A binder for this site on the YCII-related domain-containing protein from Rhodobacterales has to cover a hydrophobic patch while accommodating the acidic side chains and exposed backbone around it. Every structure and binding effect described here comes from computation, not measurement.

Target: MYFILLTFAAQKDRLAEYLDGHKAWLQQGFEDGVFLAAGSMTDGEGGAILAVGESEGDLFARVAQDPFVTGGVVEPEIIGVAPTMMDPRLDFLRGGE

Starting minibinder: MSEQFRFARRFLLRSARSKGASKKSLKATYEVLSKKDLSPEERALLRAAYEEGLRIIERAEAQ

Backbone model:
Amino acid sequence: MYFILLTFAAQKDRLAEYLDGHKAWLQQGFEDGVFLAAGSMTDGEGGAILAVGESEGDLFARVAQDPFVTGGVVEPEIIGVAPTMMDPRLDFLRGGE
Amino acid sequence: MSEQFRFARRFLLRSARSKGASKKSLKATYEVLSKKDLSPEERALLRAAYEEGLRIIERAEAQ
């Protein structure tokens, strides 16, 4: 499974310009079954996404399409995690990783 | 070089080194990054980074 961190970057003042495209990009990731959760970081420094269901290489291509990334609003980081402990409510992830 | 270019080059090369990287995924990444507002020099350098990324993948596939 992957955590995608979207940290605010040099063009963060242009956020409103790219927001609709970013939301559409998020929605497509959920519709594709790749994104499981997305939200704002509580410290205000950006957002984060929990992703499964595709390779790290394919996630790079997907993340590159985010208008926040192409517009410089955020800088992405993709963190791969092999889970060793998991809440039973997330058991469905065991078969898809 | 602009900040947008430095990001694009770094991101593209990280894609080439990622787990499960393929020529198809690298090409898709490169094509999207090429849509950035880059100078002609920056575009040429990004193309060169893409070609290096292809070589990285080829070396990994040969093992």
């Amino acid at each position: 499974m992957y955590f995608i961190l979207l940290t605010f970057a040099a063009q963060k003042d242009r956020l409103a310009e790219y927001l609709d495209g970013h939301k559409a990009w998020l929605q497509q990731g959920f519709e594709d079954g790749v994104f499981l959760a997305a939200g704002s970081m509580t410290d205000g420094e950006g957002g984060a996404i929990l992703a499964v269901g595709e390779s790290e290489g394919d996630l790079f291509a997907r993340v590159a399409q985010d208008p926040f990334v192409t517009g410089g609003v955020v800088e992405p980081e993709i963190i791969g995690v092999a889970p060793t402990m998991m809440d039973p409510r997330l058991d469905f992830l065991r078969g898809g990783e | 070089m602009s900040e947008q270019f430095r990001f694009a080059r770094r991101f593209l090369l990280r894609s080439a080194r990622s787990k499960g990287a393929s020529k198809k995924s690298l090409k898709a990444t490169y094509e999207v990054l090429s849509k950035k507002d880059l100078s002609p020099e920056e575009r040429a350098l990004l193309r060169a980074a893409y070609e290096e990324g292809l070589r990285i993948i080829e070396r990994a596939e040969a093992q």

The binder's first helix lies against target Phe60, Val63, Val69 and Pro76. The following loop meets target Glu56 and Gly57, and the second helix runs past target Ala61, Ala64 and Gln65. All replacements are in the binder, and each variant is compared with the parent, the best design so far.

The first variant combines Ser15 to Ile with Lys19 to Leu. Ser15 rests against target Phe60, and the Lys19 backbone hydrogen-bonds to target Glu56 and Gly57. The pair is predicted to diminish binding. No reliable docking emerges, perhaps because branched isoleucine crowds the aromatic ring.

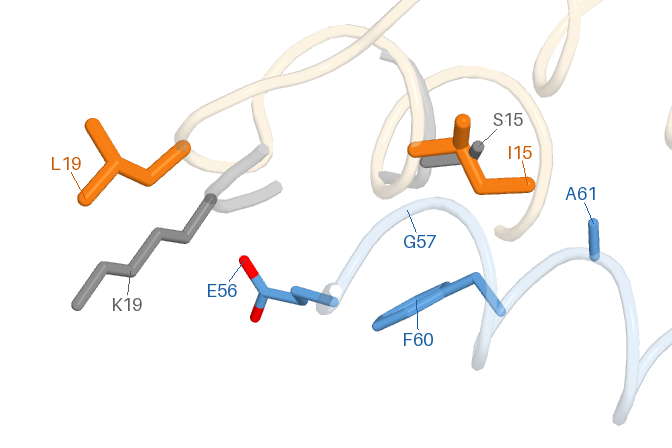
Ser15 to Ile and Lys19 to Leu near target Glu56 and Phe60, with old side chains gray, new ones orange and target residues blue. The close-ups each come from a single predicted structure, whose polar contacts are dashed; the text counts only contacts that most of the models share.

Gly20 to Asn and Leu33 to Ile alter residues that graze target Ser55 and Ala64, respectively. The modelled interaction gets weaker, and the binder's placement is uncertain. The loop may need glycine's flexibility, though either replacement could be responsible.

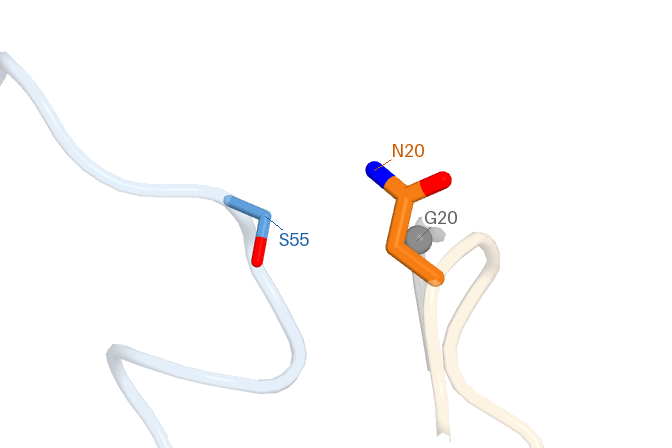
Gly20 to Asn beside target Ser55.

Glu3 to Met changes a first-helix residue that only brushes target Ala10. Predicted binding is about the same, so the parent stays. Methionine finds no lasting partner, suggesting a peripheral position.

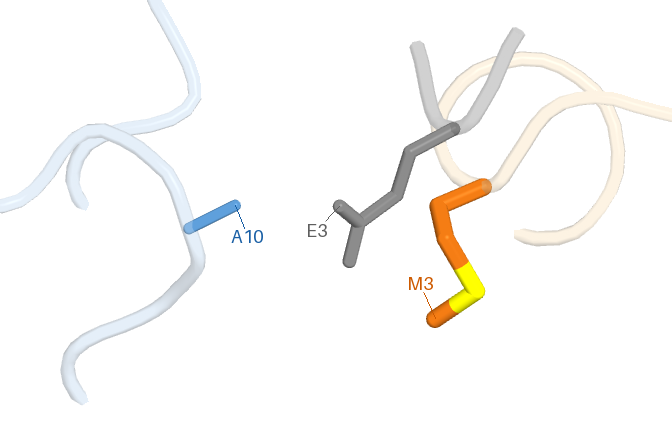
Glu3 to Met near target Ala10.

Arg10 to Met comes with Ser18 to His. Arg10 forms a salt bridge with target Glu75, while Ser18 nestles against target Glu56 and Phe60 and hydrogen-bonds to the Gly57 backbone. This variant is less likely to bind, by the model, and has no dependable pose. Losing either polar contact could explain that.

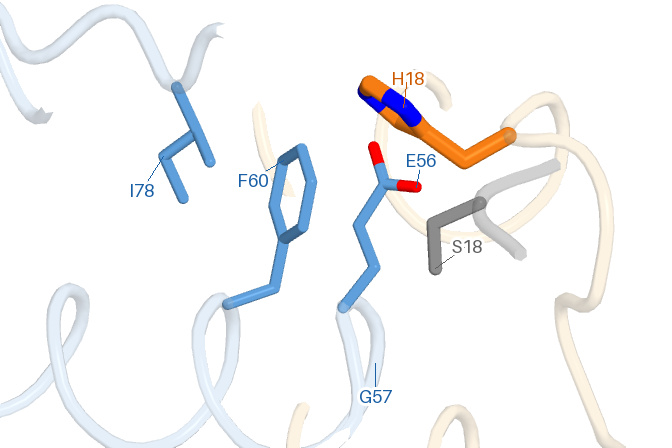
Ser18 to His among target Glu56, Gly57 and Phe60.

Phe11 to Val and Ser18 to Tyr change that same serine and a ring touching target Phe60, Val63, Ala64 and Pro76. The combination is computed to be unfavorable, with no clear docking. Valine probably covers less hydrophobic surface, and tyrosine may not fit the serine's space.

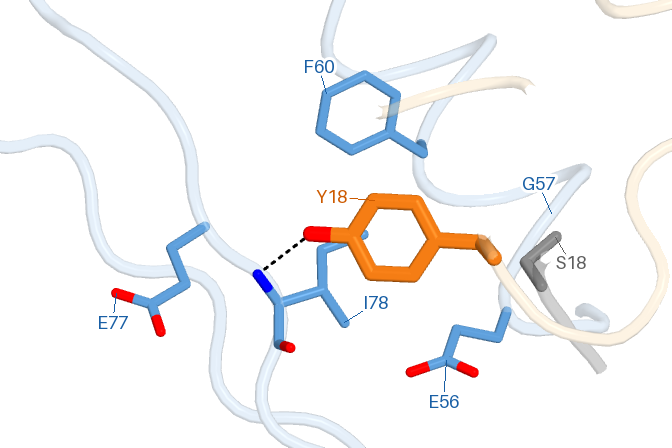
Ser18 to Tyr near target Glu56, Phe60 and Ile78.

Ser15 to Ala and Ala28 to Thr involve both helices, where Ser15 meets target Phe60 and Ala28 skims target Ala61. They are predicted to boost binding greatly, and this variant becomes the parent. Ala15 keeps the ring contact, and Thr28 settles against target Ala61. Alanine favors a helix and avoids burying a hydroxyl, while threonine may fill a gap, but their contributions cannot be separated.

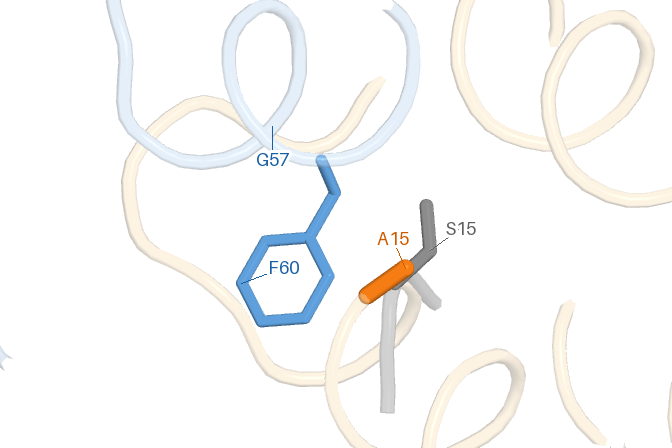
Ser15 to Ala beside target Gly57 and Phe60.

Ala15 to Tyr and Gly20 to Thr replace the alanine on target Phe60 and the glycine lightly touching target Ser55 and Gly57. The modelled interaction gets much weaker, and no convincing complex forms. Crowding at the ring or strain in the loop is plausible.

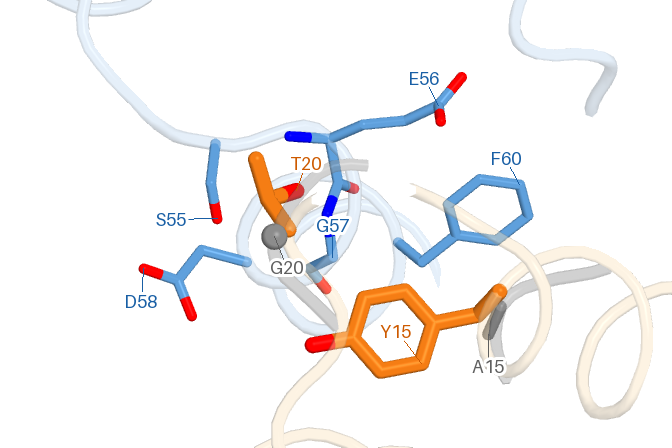
Ala15 to Tyr and Gly20 to Thr, overlaid on the parent's pose near target Ser55 and Phe60.

Phe7 to Arg accompanies Ala15 to Met. Phe7 lies across target Val69, Glu75 and Pro76, and Ala15 against target Phe60. By the model, this variant is far less likely to bind, and its position is unresolved. Any attraction between arginine and the target's glutamate apparently fails to offset the lost ring or methionine's bulk.

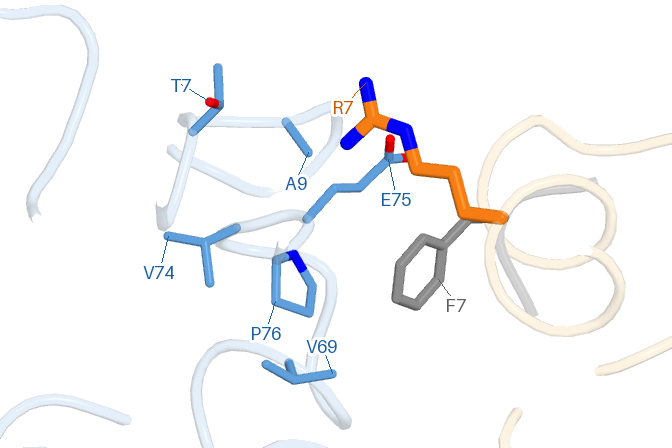
Phe7 to Arg, overlaid on the parent's pose near target Val69, Glu75 and Pro76.

Ser18 to Asn and Lys19 to Tyr change the loop residues that hydrogen-bond to target Glu56 and Gly57. The result is computed to be strongly unfavorable. The binder cannot be placed reliably, possibly because the longer asparagine cannot reproduce serine's close hydrogen bond.

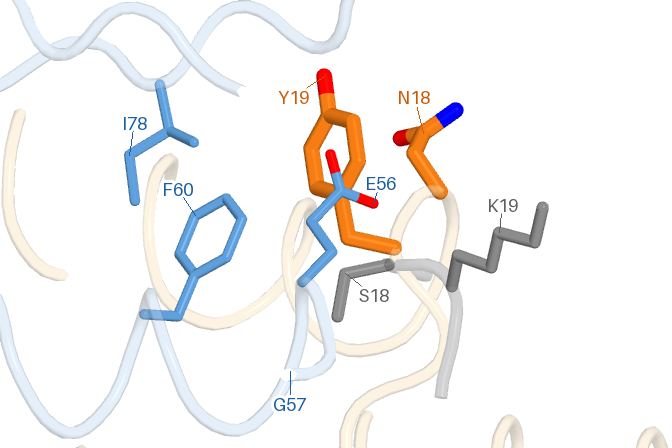
Ser18 to Asn and Lys19 to Tyr, overlaid on the parent's pose near target Glu56 and Gly57.

Ala21 to Thr enlarges a loop residue in marginal contact with target Gly57. It is predicted to diminish binding sharply. Threonine's contact remains marginal, and the binder's Gly20 backbone gains a hydrogen bond to target Ser55, so the contacts do not explain the loss.

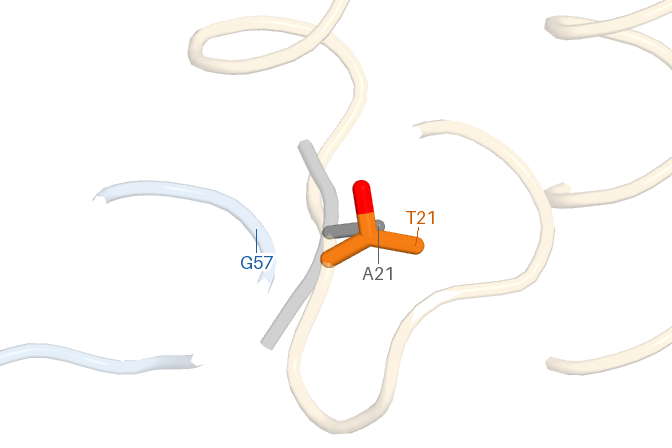
Ala21 to Thr beside target Gly57.

Lys19 to Glu and Lys36 to Gln remove two positive charges from loops. Lys19 bonds through its backbone to target Glu56 and Gly57, and Lys36 hydrogen-bonds to the backbone of target Val69. The modelled interaction gets stronger, and both replacements carry forward. Glu19 keeps the backbone bonds, while Gln36 only grazes target Val69 and Thr70, leaving no evident cause among the contacts.

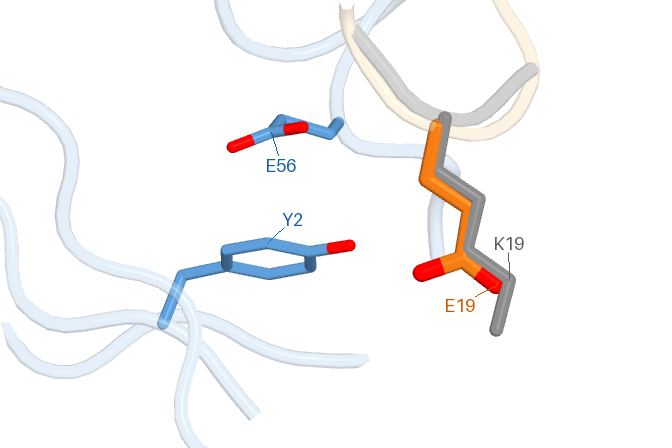
Lys19 to Glu near target Tyr2 and Glu56.

Gln4 to Pro is paired with Glu19 to Lys. Gln4 skims target Val69, Thr70 and Gly72, and Glu19 makes the backbone bonds just described. The pair is computed to be unfavorable. Those bonds persist, but Pro4 has no stable contact. Proline may disturb the first helix, or restoring lysine may undo the previous gain.

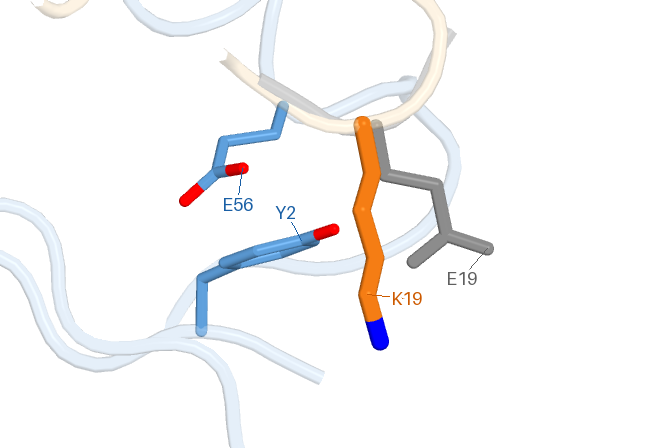
Glu19 to Lys near target Tyr2 and Glu56.

Ala15 to Val and Glu19 to Leu revisit the contact with target Phe60 and the backbone bonds to target Glu56 and Gly57. The model makes this variant much less likely to bind and gives it no trustworthy pose. Even valine may be too large here, although leucine could share the blame.

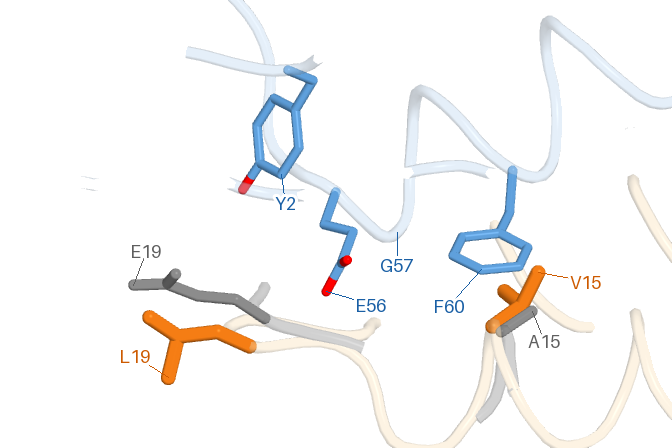
Ala15 to Val and Glu19 to Leu, overlaid on the parent's pose near target Glu56 and Phe60.

Ala21 to Tyr and Val32 to Arg affect the alanine bordering target Gly57 and a second-helix valine resting on target Ala64 and Gln65. The modelled interaction gets far weaker, with no settled docking. Tyrosine may distort the loop, or arginine may bury an unpaired charge.

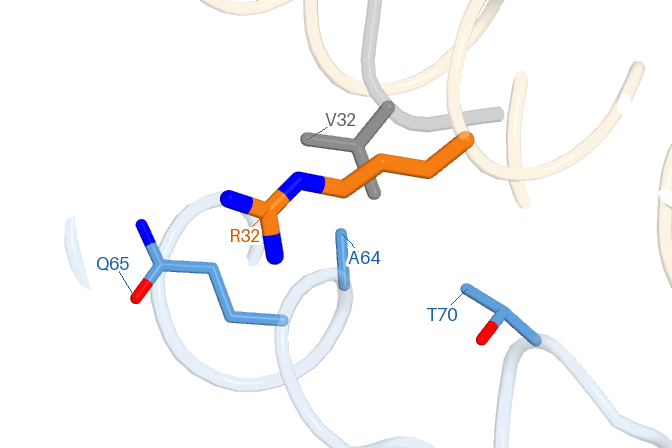
Val32 to Arg near target Ala64, Gln65 and Thr70.

Val32 to Met alone changes the residue on target Ala64 and Gln65. It is predicted to boost binding and joins the parent. Methionine keeps both contacts and reaches target Thr70, while binder Thr28 now also meets target Gln65. A longer, flexible, uncharged side chain seems to follow this surface better.

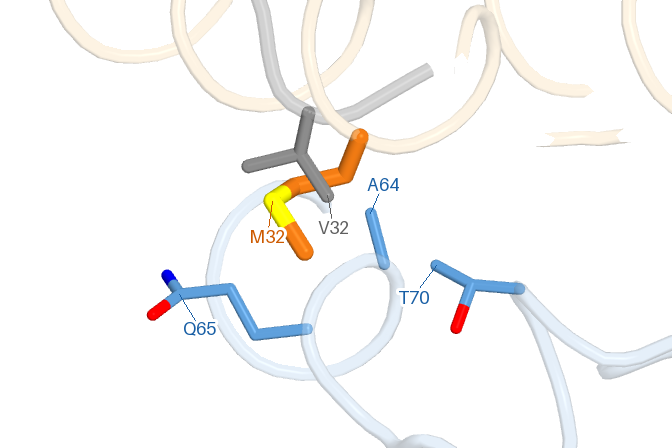
Val32 to Met near target Ala64, Gln65 and Thr70.

Glu19 to Gln neutralizes the residue whose backbone bonds to target Glu56 and Gly57. Computed binding is essentially unchanged, and the parent keeps Glu19. The same bonds remain, suggesting that the negative charge is dispensable.

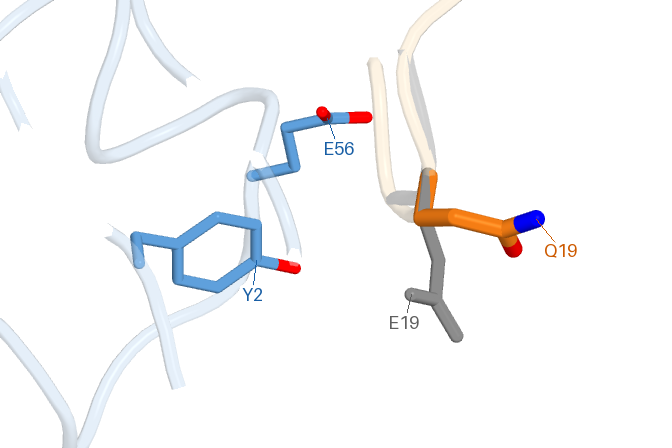
Glu19 to Gln near target Tyr2 and Glu56.

The best design overall carries Ser15 to Ala, Lys19 to Glu, Ala28 to Thr, Val32 to Met and Lys36 to Gln. It is predicted to bind far better than the start, with a confidently modelled interface.

Final minibinder: MSEQFRFARRFLLRAARSEGASKKSLKTTYEMLSKQDLSPEERALLRAAYEEGLRIIERAEAQ

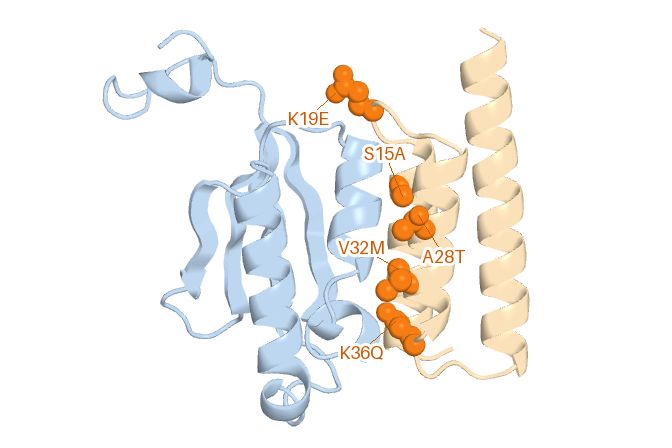
The whole final complex, with the target pale blue, the binder pale orange and side chains that differ from the start as orange spheres.

For this target, the predictions favor a first helix with aromatic residues on the hydrophobic patch: binder Phe7 covers target Val69, Glu75 and Pro76, and binder Phe11 covers target Phe60, Val63, Pro76 and Ile78. Binder Arg14 and Ala15 also lie against target Phe60, and position 15 appears to need a small, nonpolar side chain. In the loop, the favored arrangement has binder Ser18 hydrogen-bonding to the backbone of target Gly57, with position 19 bonding through its own backbone and accepting Glu or Gln alike. Along the second helix, binder Thr28 and Thr29 engage target Ala61, and Met32 provides nonpolar reach to target Thr70. Just beyond, binder Gln36 hydrogen-bonds to the backbone of target Val69 in the final model.

The predictions argue against enlarging binder Ala21, where threonine alone is very costly. They also disfavor bulk at binder positions 15, 18 and 20 and the loss of either interface phenylalanine, though that advice rests on paired replacements.